# Shaping a nanobody against a Rhizobium substrate-binding protein

We begin with a 118-residue nanobody that the model cannot place on its target with any confidence. That target is a substrate-binding family protein from Rhizobium subbaraonis, possibly just one domain of it.

Here is the target: MKDKDLTVSTVRLAPDRFVVFVDGPDAYAPYAVLHEAGVKRTAYETVTDGTIVKRPDWEELTNLDGDVLLYVSASGFESGPDDALEKQVTENPLWQLLPAVQAGRAHRVDRGPWQSFHGISSANRILDDVERYILADE

And here is the starting nanobody: QVQLVESGGGLVQPGGSLRLSCVASGFTDGVRILNWFRQAPGKEREFVAGVLKALGLTYYADSVKGRFTVSRDDAKNTVYLQMNSLKPEDTGVYYCKRYGLTREGRLWGQGTQVTVSS

Folding the sequences together gives this model.
Amino acid sequence: MKDKDLTVSTVRLAPDRFVVFVDGPDAYAPYAVLHEAGVKRTAYETVTDGTIVKRPDWEELTNLDGDVLLYVSASGFESGPDDALEKQVTENPLWQLLPAVQAGRAHRVDRGPWQSFHGISSANRILDDVERYILADE
Amino acid sequence: QVQLVESGGGLVQPGGSLRLSCVASGFTDGVRILNWFRQAPGKEREFVAGVLKALGLTYYADSVKGRFTVSRDDAKNTVYLQMNSLKPEDTGVYYCKRYGLTREGRLWGQGTQVTVSS
């Protein structure tokens, strides 16, 4: 009965639709690193075909029901308390219904390594985020 | 239980070579990601080399590129670091670090000392 693994959802915030890079055979590099580290995604975020990305609307966002949520702002500016897109999304009642948000386990991650993968420094920063946000749930 | 064991360190002259091994045992989810780090006296631990099997990539810190080669043997749960053309600034304790989901999966090894001096 205790065989259920912790699951992680990821999402990039965008002006029109959300962007979810999936775990699958053709996964984009940051998410291939996540997979190789042993991180499990939700069923919605796991594919067996060549899909790389899904673009859910607000109703479909409820499929991101992981125990932990990592999110990336898509603004062209450094993240901060005045990021208008992030505020609009995180203050929306539908965002507040996400399990990870209710549990206080929704974390912003840096845009650089998660959106502009550049070898060694990006891979190490992604692994640091895994250690910080997924393993530190104690 | 689970453990990471580094070996192969030693004292070597400048220009010499050493091969380090990191053996992972007790992990039911295999090797996952094993990276090499090092720490010189009075300095912070720094990344040296890594391999990402899923991406088919090996990558190195600039200070060791062209001189060090990382490889892994999944059948033996082992990652190797071949160090050539060693310099005094390569002196330090070399650690492997495993990245995995569980608490056991975020282990550091105890380290193996590499000393490069004439």
């Amino acid at each position: 009965m205790k065989d259920k693994d912790l699951t992680v959802s990821t999402v990039r915030l965008a002006p029109d639709r959300f962007v979810v890079f999936v775990d699958g055979p053709d996964a984009y590099a940051p998410y291939a690193v996540l997979h190789e580290a042993g991180v499990k995604r939700t069923a919605y975020e796991t594919v067996t075909d060549g899909t790389i990305v899904k673009r859910p609307d607000w109703e479909e966002l409820t499929n991101l029901d992981g125990d932990v949520l990592l999110y990336v702002s898509a603004s062209g500016f450094e993240s901060g308390p005045d990021d208008a897109l992030e505020k609009q999304v995180t203050e929306n009642p539908l965002w507040q219904l996400l399990p990870a948000v209710q549990a206080g386990r929704a974390h912003r991650v840096d845009r650089g390594p998660w959106q502009s993968f550049h070898g060694i420094s990006s891979a190490n920063r992604i692994l640091d985020d895994v250690e910080r946000y997924i393993l530190a749930d104690e | 239980q689970v453990q990471l064991v580094e070996s192969g360190g030693g004292l070597v002259q400048p220009g010499g070579s050493l091969r380090l091994s990191c053996v992972a045992s007790g992990f039911t989810d295999g090797v996952r990601i094993l990276n090499w780090f090092r720490q010189a006296p009075g300095k912070e631990r720094e990344f040296v080399a890594g391999v990402l099997k899923a991406l088919g990539l090996t990558y190195y810190a600039d200070s060791v590129k062209g001189r060090f080669t990382v490889s892994r043997d999944d059948a033996k749960n082992t990652v190797y670091l071949q160090m050539n053309s060693l310099k005094p600034e390569d002196t330090g304790v070399y650690y492997c670090k495993r990245y995995g989901l569980t608490r056991e999966g975020r282990l550091w090894g105890q380290g193996t000392q590499v000393t490069v001096s004439s």

Every structure and every verdict on binding is computed, not measured. Numbering runs sequentially along each chain, without an antibody scheme. All swaps are in the binder, and each mutant is built on and compared with the best design so far, the incumbent.

## L55M

Mutant L55M gives a predicted loss of affinity. It replaces a branched leucine in CDR2 with a more flexible methionine. Neither version docks convincingly, so we have no contacts to explain the loss.

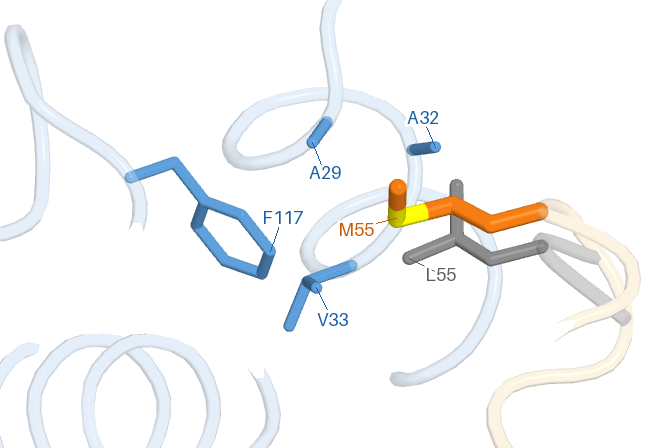
L55M near the target's Ala29, Ala32, Val33 and Phe117, with the old side chain gray, the new one orange and target residues blue. Only one of the repeated predictions is pictured each time, with dashes for its possible hydrogen bonds; some don't hold up in repeat predictions, and the text doesn't count them.

## Y59A/Y99S

As for Y59A/Y99S, the binder ends up binding worse in the model. Two aromatic rings go at once, from CDR2 and CDR3. The pose stays uncertain, and we cannot say which removal matters.

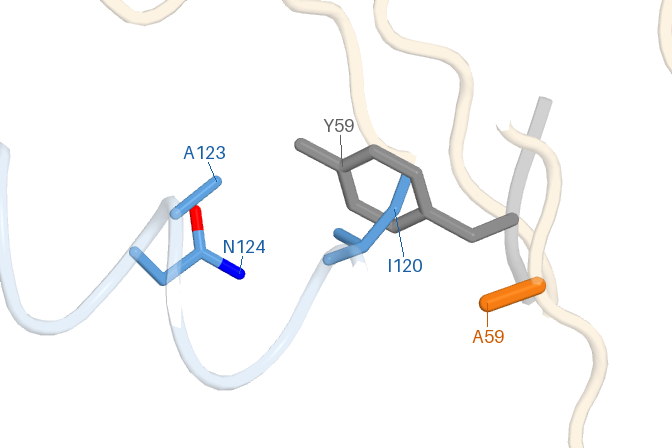
Y59A beside the target's Ile120, Ala123 and Asn124.

## L52S/Y99W

Look at L52S/Y99W, and the predicted call is reduced binding. CDR2 trades a hydrophobic side chain for a small polar one, while CDR3 takes a larger ring. With no dependable pose to interpret, we keep the starting design.

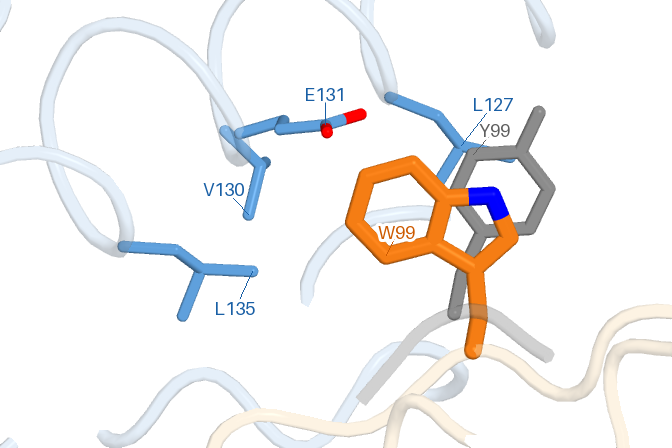
Y99W with the target's Leu127, Val130, Glu131 and Leu135.

## L55M/Y59G

Mutant L55M/Y59G gives a predicted gain in affinity, and now we have a pose. In CDR2, Met55 lies against the target's helical Ala29, Ala32 and Val33 and its loop residue Phe117, a nonpolar patch suited to a pliable hydrophobic chain. Gly59 only grazes the target's Ile120.

Since L55M alone fares worse, Y59G makes the difference, at least alongside methionine. Perhaps removing the ring lets CDR2 approach the target. Both swaps go forward in the new incumbent.

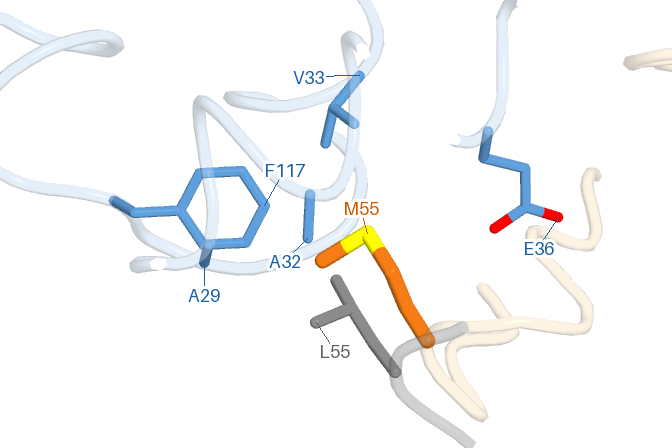
L55M among the target's Ala29, Ala32, Val33, Glu36 and Phe117.

## Y99A

As for Y99A, the binder ends up with weaker predicted binding. The incumbent's Tyr99, in CDR3, rests against Leu127 on a target helix. With alanine the pose becomes unreliable, plausibly because a lone methyl group cannot reach that leucine.

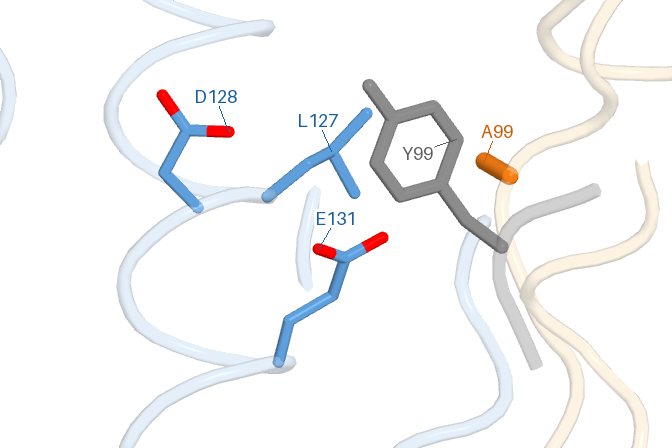
Y99A opposite the target's Leu127, Asp128 and Glu131.

## L57Y/T102L

Take L57Y/T102L, where the predicted call is reduced binding. The binder's Leu57, in CDR2, nestles against the target's Phe117, Gly119 and Ile120, while Thr102 in CDR3 meets the target's Lys4. The mutant has no trustworthy placement. Tyrosine may crowd the first site, or leucine may suit a lysine neighbor poorly.

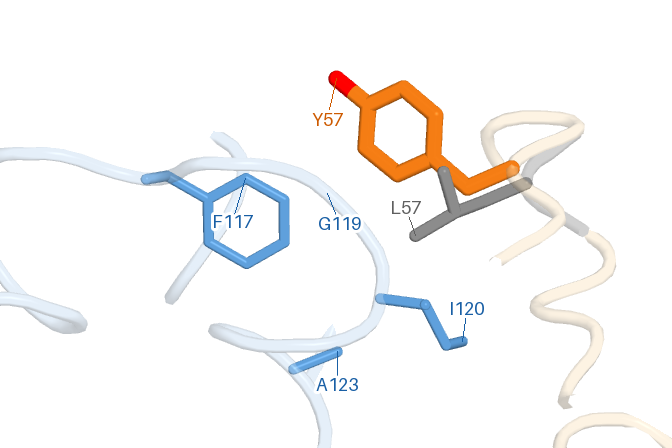
L57Y near the target's Phe117, Gly119, Ile120 and Ala123.

## R32M/Y99A

Mutant R32M/Y99A gives a predicted affinity loss. In the incumbent, CDR1's Arg32 leans on the target's Ala37 and Gly38, and Tyr99 covers the target's Leu127. The mutant fails to settle, but so does Y99A alone, so we learn little about removing the arginine's charge.

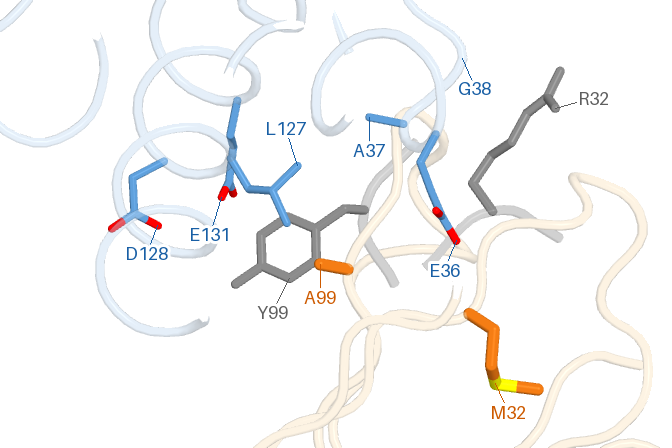
R32M/Y99A with the target's Glu36, Ala37, Gly38, Leu127, Asp128 and Glu131.

## T28V

As for T28V, the binder ends up binding worse by prediction, and its placement becomes uncertain. The swap trades a hydroxyl for a methyl in CDR1. Thr28 has no consistent contact with the target, so the contacts do not explain this result.

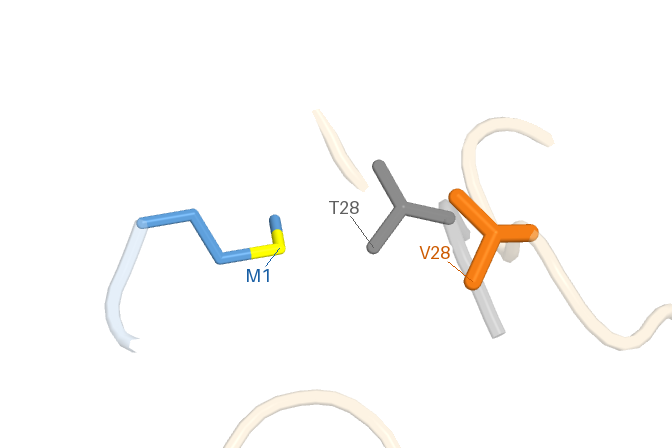
T28V, laid onto the earlier design's pose, with the target's Met1.

## R32Y/L101W

Consider R32Y/L101W, and the predicted call is weaker binding. The binder's Arg32 touches the target's Ala37 and Gly38, and Leu101 in CDR3 sits against the target's Gly38 and Val39, where a helix gives way to a loop. The mutant has no clear pose. Two rings may overcrowd this corner, though either swap could be responsible.

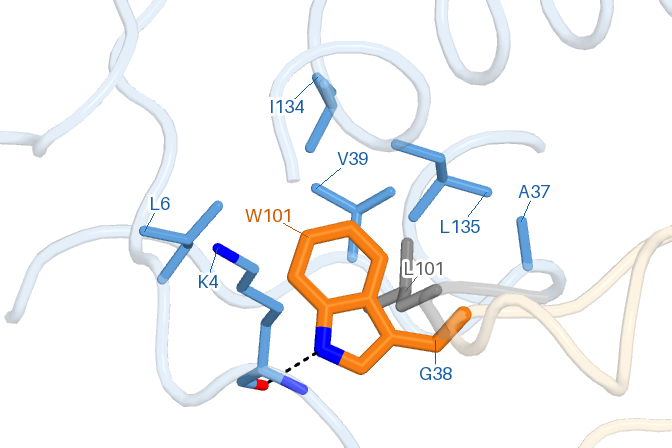
L101W with the target's Lys4, Leu6, Ala37, Gly38, Val39, Ile134 and Leu135.

## G59N/T102V

Mutant G59N/T102V gives a large predicted loss of affinity, and the model can no longer place it. Before the swaps, Gly59 skims the target's Ile120 and Thr102 contacts the target's Lys4. Asparagine may intrude where glycine leaves room, but the threonine's hydroxyl disappears too, so the cause stays open.

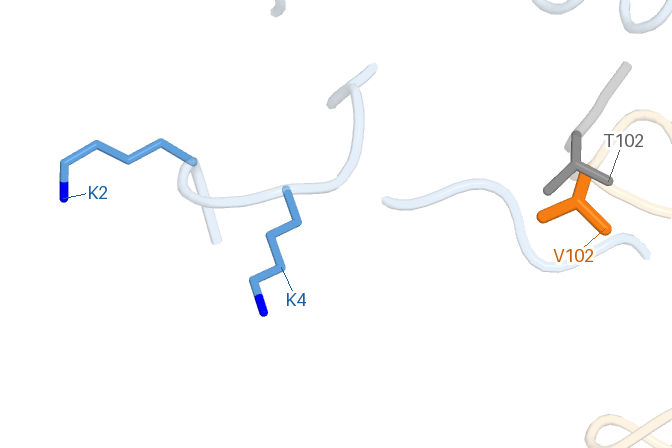
T102V beside the target's Lys2 and Lys4.

## L52I

As for L52I, the binder ends up binding better in the model. In CDR2, Leu52 contacts the target's Val33, Glu36 and Ile120, and isoleucine keeps only the last two. The binder's Lys53 and Ala54 lose their backbone hydrogen bonds to Glu36, while Met55 gains contact with that glutamate and leaves the target's Phe117.

These contacts do not readily explain a gain, although branching closer to the backbone may seat the loop better. L52I joins the incumbent.

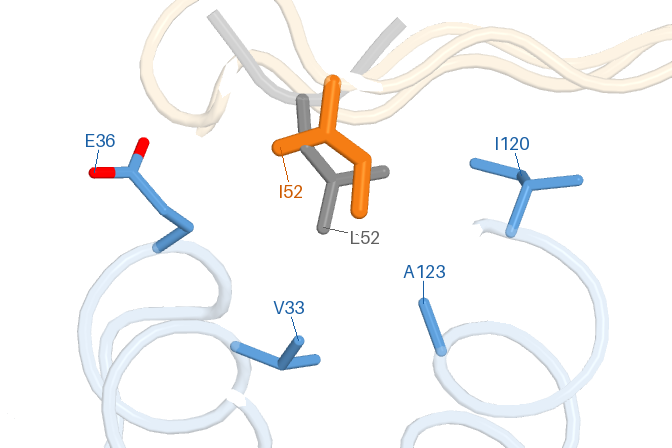
L52I among the target's Val33, Glu36, Ile120 and Ala123.

## G50Y/L107K

Look at G50Y/L107K, and the predicted call is sharply reduced binding. Gly50 in CDR2 brushes the target's Ile120, and Leu107 in CDR3 brushes its Glu131 and Leu135. Afterwards no reliable pose remains. A ring may not fit in the glycine's place, though we cannot separate that from the new lysine.

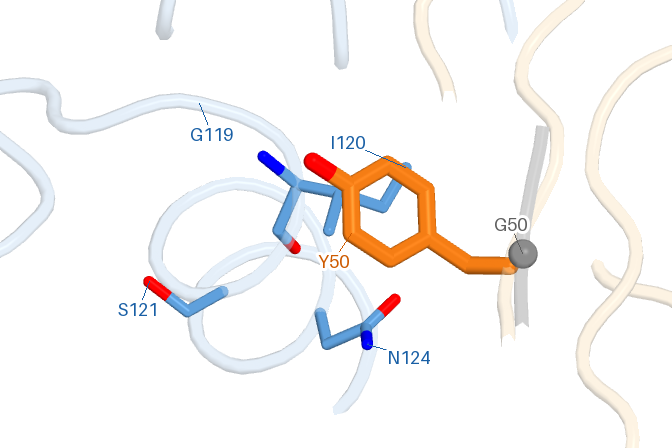
G50Y, laid onto the earlier design's pose, with the target's Gly119, Ile120, Ser121 and Asn124.

## G59Y/L101V

Mutant G59Y/L101V gives a large predicted drop in affinity. It restores the original tyrosine where Gly59 grazes the target's Ile120, and shortens the leucine lying against the target's Gly38 and Val39. The docking turns uncertain, and this pair alone cannot tell us which swap is responsible.

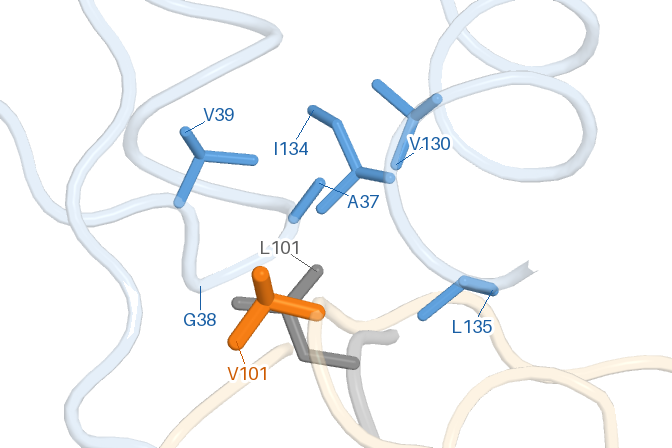
L101V with the target's Ala37, Gly38, Val39, Val130, Ile134 and Leu135.

## T58L

As for T58L, the binder ends up with about the same predicted binding. Threonine and leucine at this CDR2 position both make only glancing contact with the target's Ile120, so the extra hydrophobic surface probably finds little to bury. The incumbent keeps Thr58.

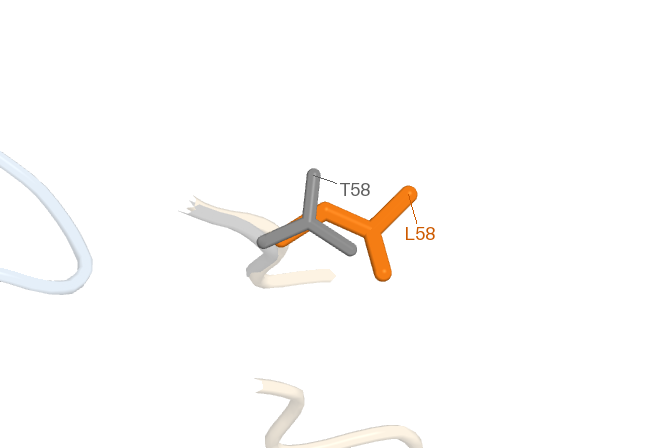
T58L, with no target residue close enough to be drawn.

## I33S/N35M

Take I33S/N35M, where the predicted call is much weaker binding. In CDR1, Ile33 spans the target's helical Glu36, Ala37 and Leu127, and Asn35 hydrogen-bonds to the target's Asn124. Serine offers little hydrophobic surface, and methionine is a poor hydrogen-bond partner. Either change could explain why the pose falls apart.

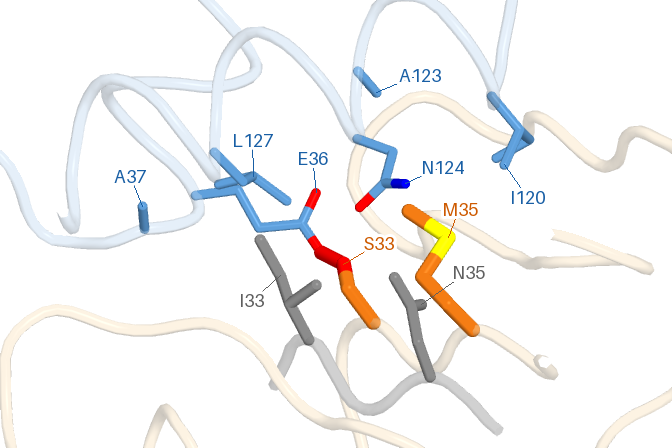
I33S/N35M facing the target's Glu36, Ala37, Ile120, Ala123, Asn124 and Leu127.

## L101V

Mutant L101V gives a predicted affinity gain. Valine keeps leucine's contacts with the target's Gly38 and Val39, so the partners alone do not explain it. Possibly the shorter chain fits more snugly against that loop.

This also clarifies G59Y/L101V, built on the same incumbent: adding Tyr59 turns a predicted gain into a large loss. We carry Val101 forward and keep Gly59.

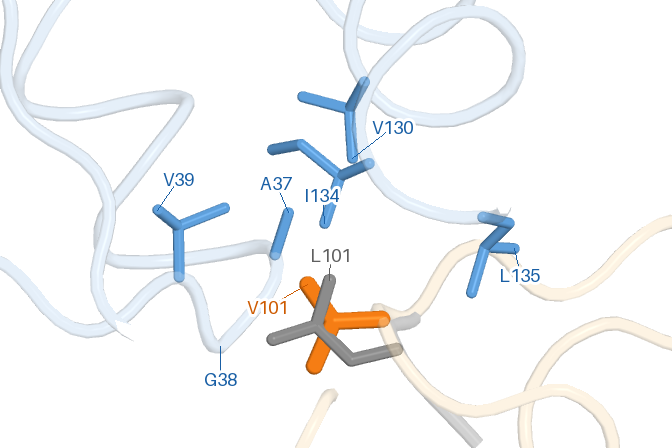
L101V beside the target's Ala37, Gly38, Val39, Val130, Ile134 and Leu135.

## Y99R/R106N

As for Y99R/R106N, the binder ends up with stronger predicted binding. Arg99 preserves tyrosine's contact with the target's Leu127 and adds salt bridges to Asp128 and Glu131 on the same helix. Arginine suits this spot, with a long nonpolar stem for the leucine and a positive tip for the acids. Further along CDR3, Asn106 replaces the old salt bridge to Glu131 with a hydrogen bond and still touches the target's Leu135.

Elsewhere, the binder's Val101 gains a backbone-to-backbone hydrogen bond with the target's Ala37, and Ala54 meets the target's Glu36. The binder's Val31, Met55 and Arg103 lose contact with the target's Ala37, Glu36 and Glu138, respectively. Neither swap earns the credit alone, and both enter the incumbent.

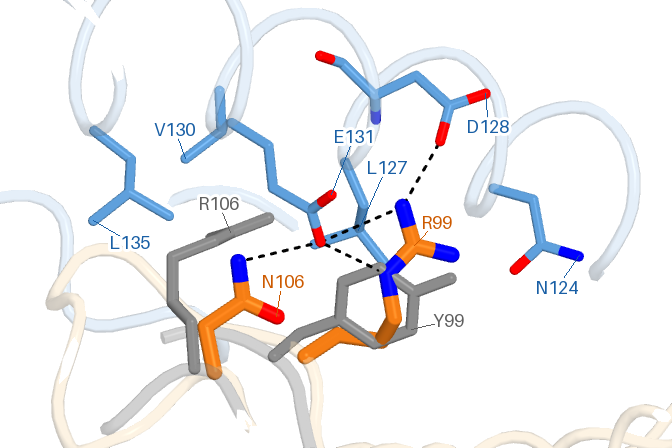
Y99R/R106N along the target's Asn124, Leu127, Asp128, Val130, Glu131 and Leu135.

## T102E/R103F

Consider T102E/R103F, and the predicted call is enhanced binding. Both original CDR3 residues only skim the target's Leu135. Now Glu102 lightly touches the target's Ala37 and Gly38, and Phe103 has no lasting contact. The binder's Met55 regains the target's Glu36, while Asn106 loses its hydrogen bond to the target's Glu131. These small shifts do not account for the gain, which may be indirect. We keep both swaps.

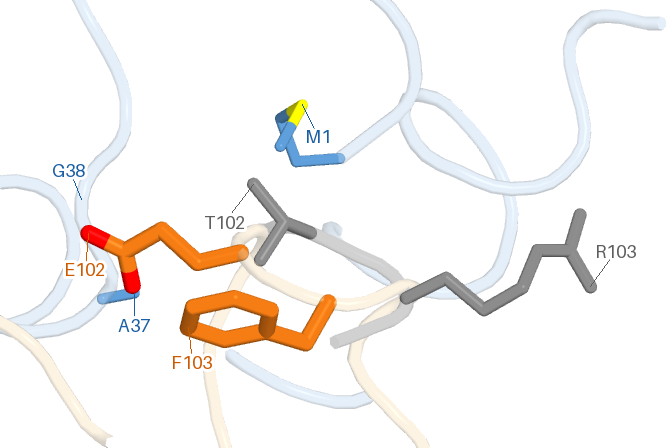
T102E/R103F, with the old binder laid onto the new pose, near the target's Met1, Ala37 and Gly38.

## The resulting design

That last incumbent is the best overall. It carries L52I/L55M/Y59G/Y99R/L101V/T102E/R103F/R106N, has a confidently modeled interface, and is predicted to bind far better than the start.

Its sequence is: QVQLVESGGGLVQPGGSLRLSCVASGFTDGVRILNWFRQAPGKEREFVAGVIKAMGLTGYADSVKGRFTVSRDDAKNTVYLQMNSLKPEDTGVYYCKRRGVEFEGNLWGQGTQVTVSS

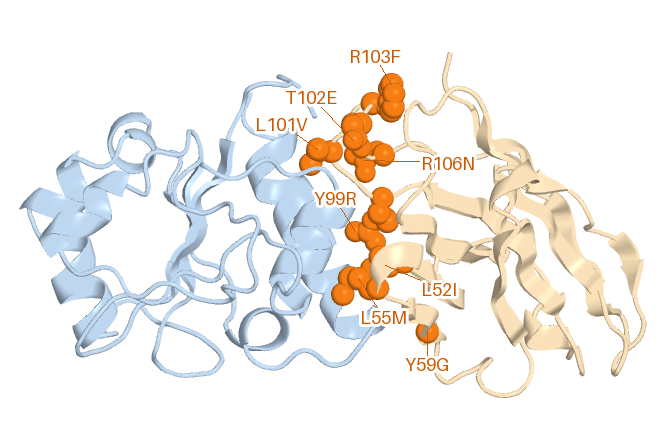
The whole final complex, with the target pale blue, the binder pale orange and side chains that differ from the start as orange spheres.

## What this target wants

The predictions favor hydrophobic coverage of a mostly helical surface, with positive charges meeting its acids. In the binder's CDR2, Ile52 contacts the target's Glu36 and Ile120, Ala54 meets Glu36, flexible Met55 covers Ala29, Ala32, Val33 and Glu36, and Leu57 lies against Phe117 and Ile120. From CDR1, Ile33 spans the target's Glu36, Ala37 and Leu127, while framework Phe47 rests on its Ile120 and Asn124.

Long basic side chains supply the salt bridges. The binder's Arg32 pairs with the target's Glu36 and also hydrogen-bonds to its backbone. Lys97 pairs with the target's Glu131, and Arg99 reaches across its Leu127 to Asp128 and Glu131. At binder position 101, the model prefers a compact valine, which touches the target's Gly38, Val39 and Leu135 and makes a backbone hydrogen bond with Ala37.

The clearest things to avoid in the binder are tyrosine at 59, where glycine is favored, alanine at 99 and, for reasons the contacts leave unexplained, valine at 28. The predictions also lean against rings at 32, 50, 57 and 101, and against giving up Ile33 or Asn35, but those warnings come from paired swaps and are less certain.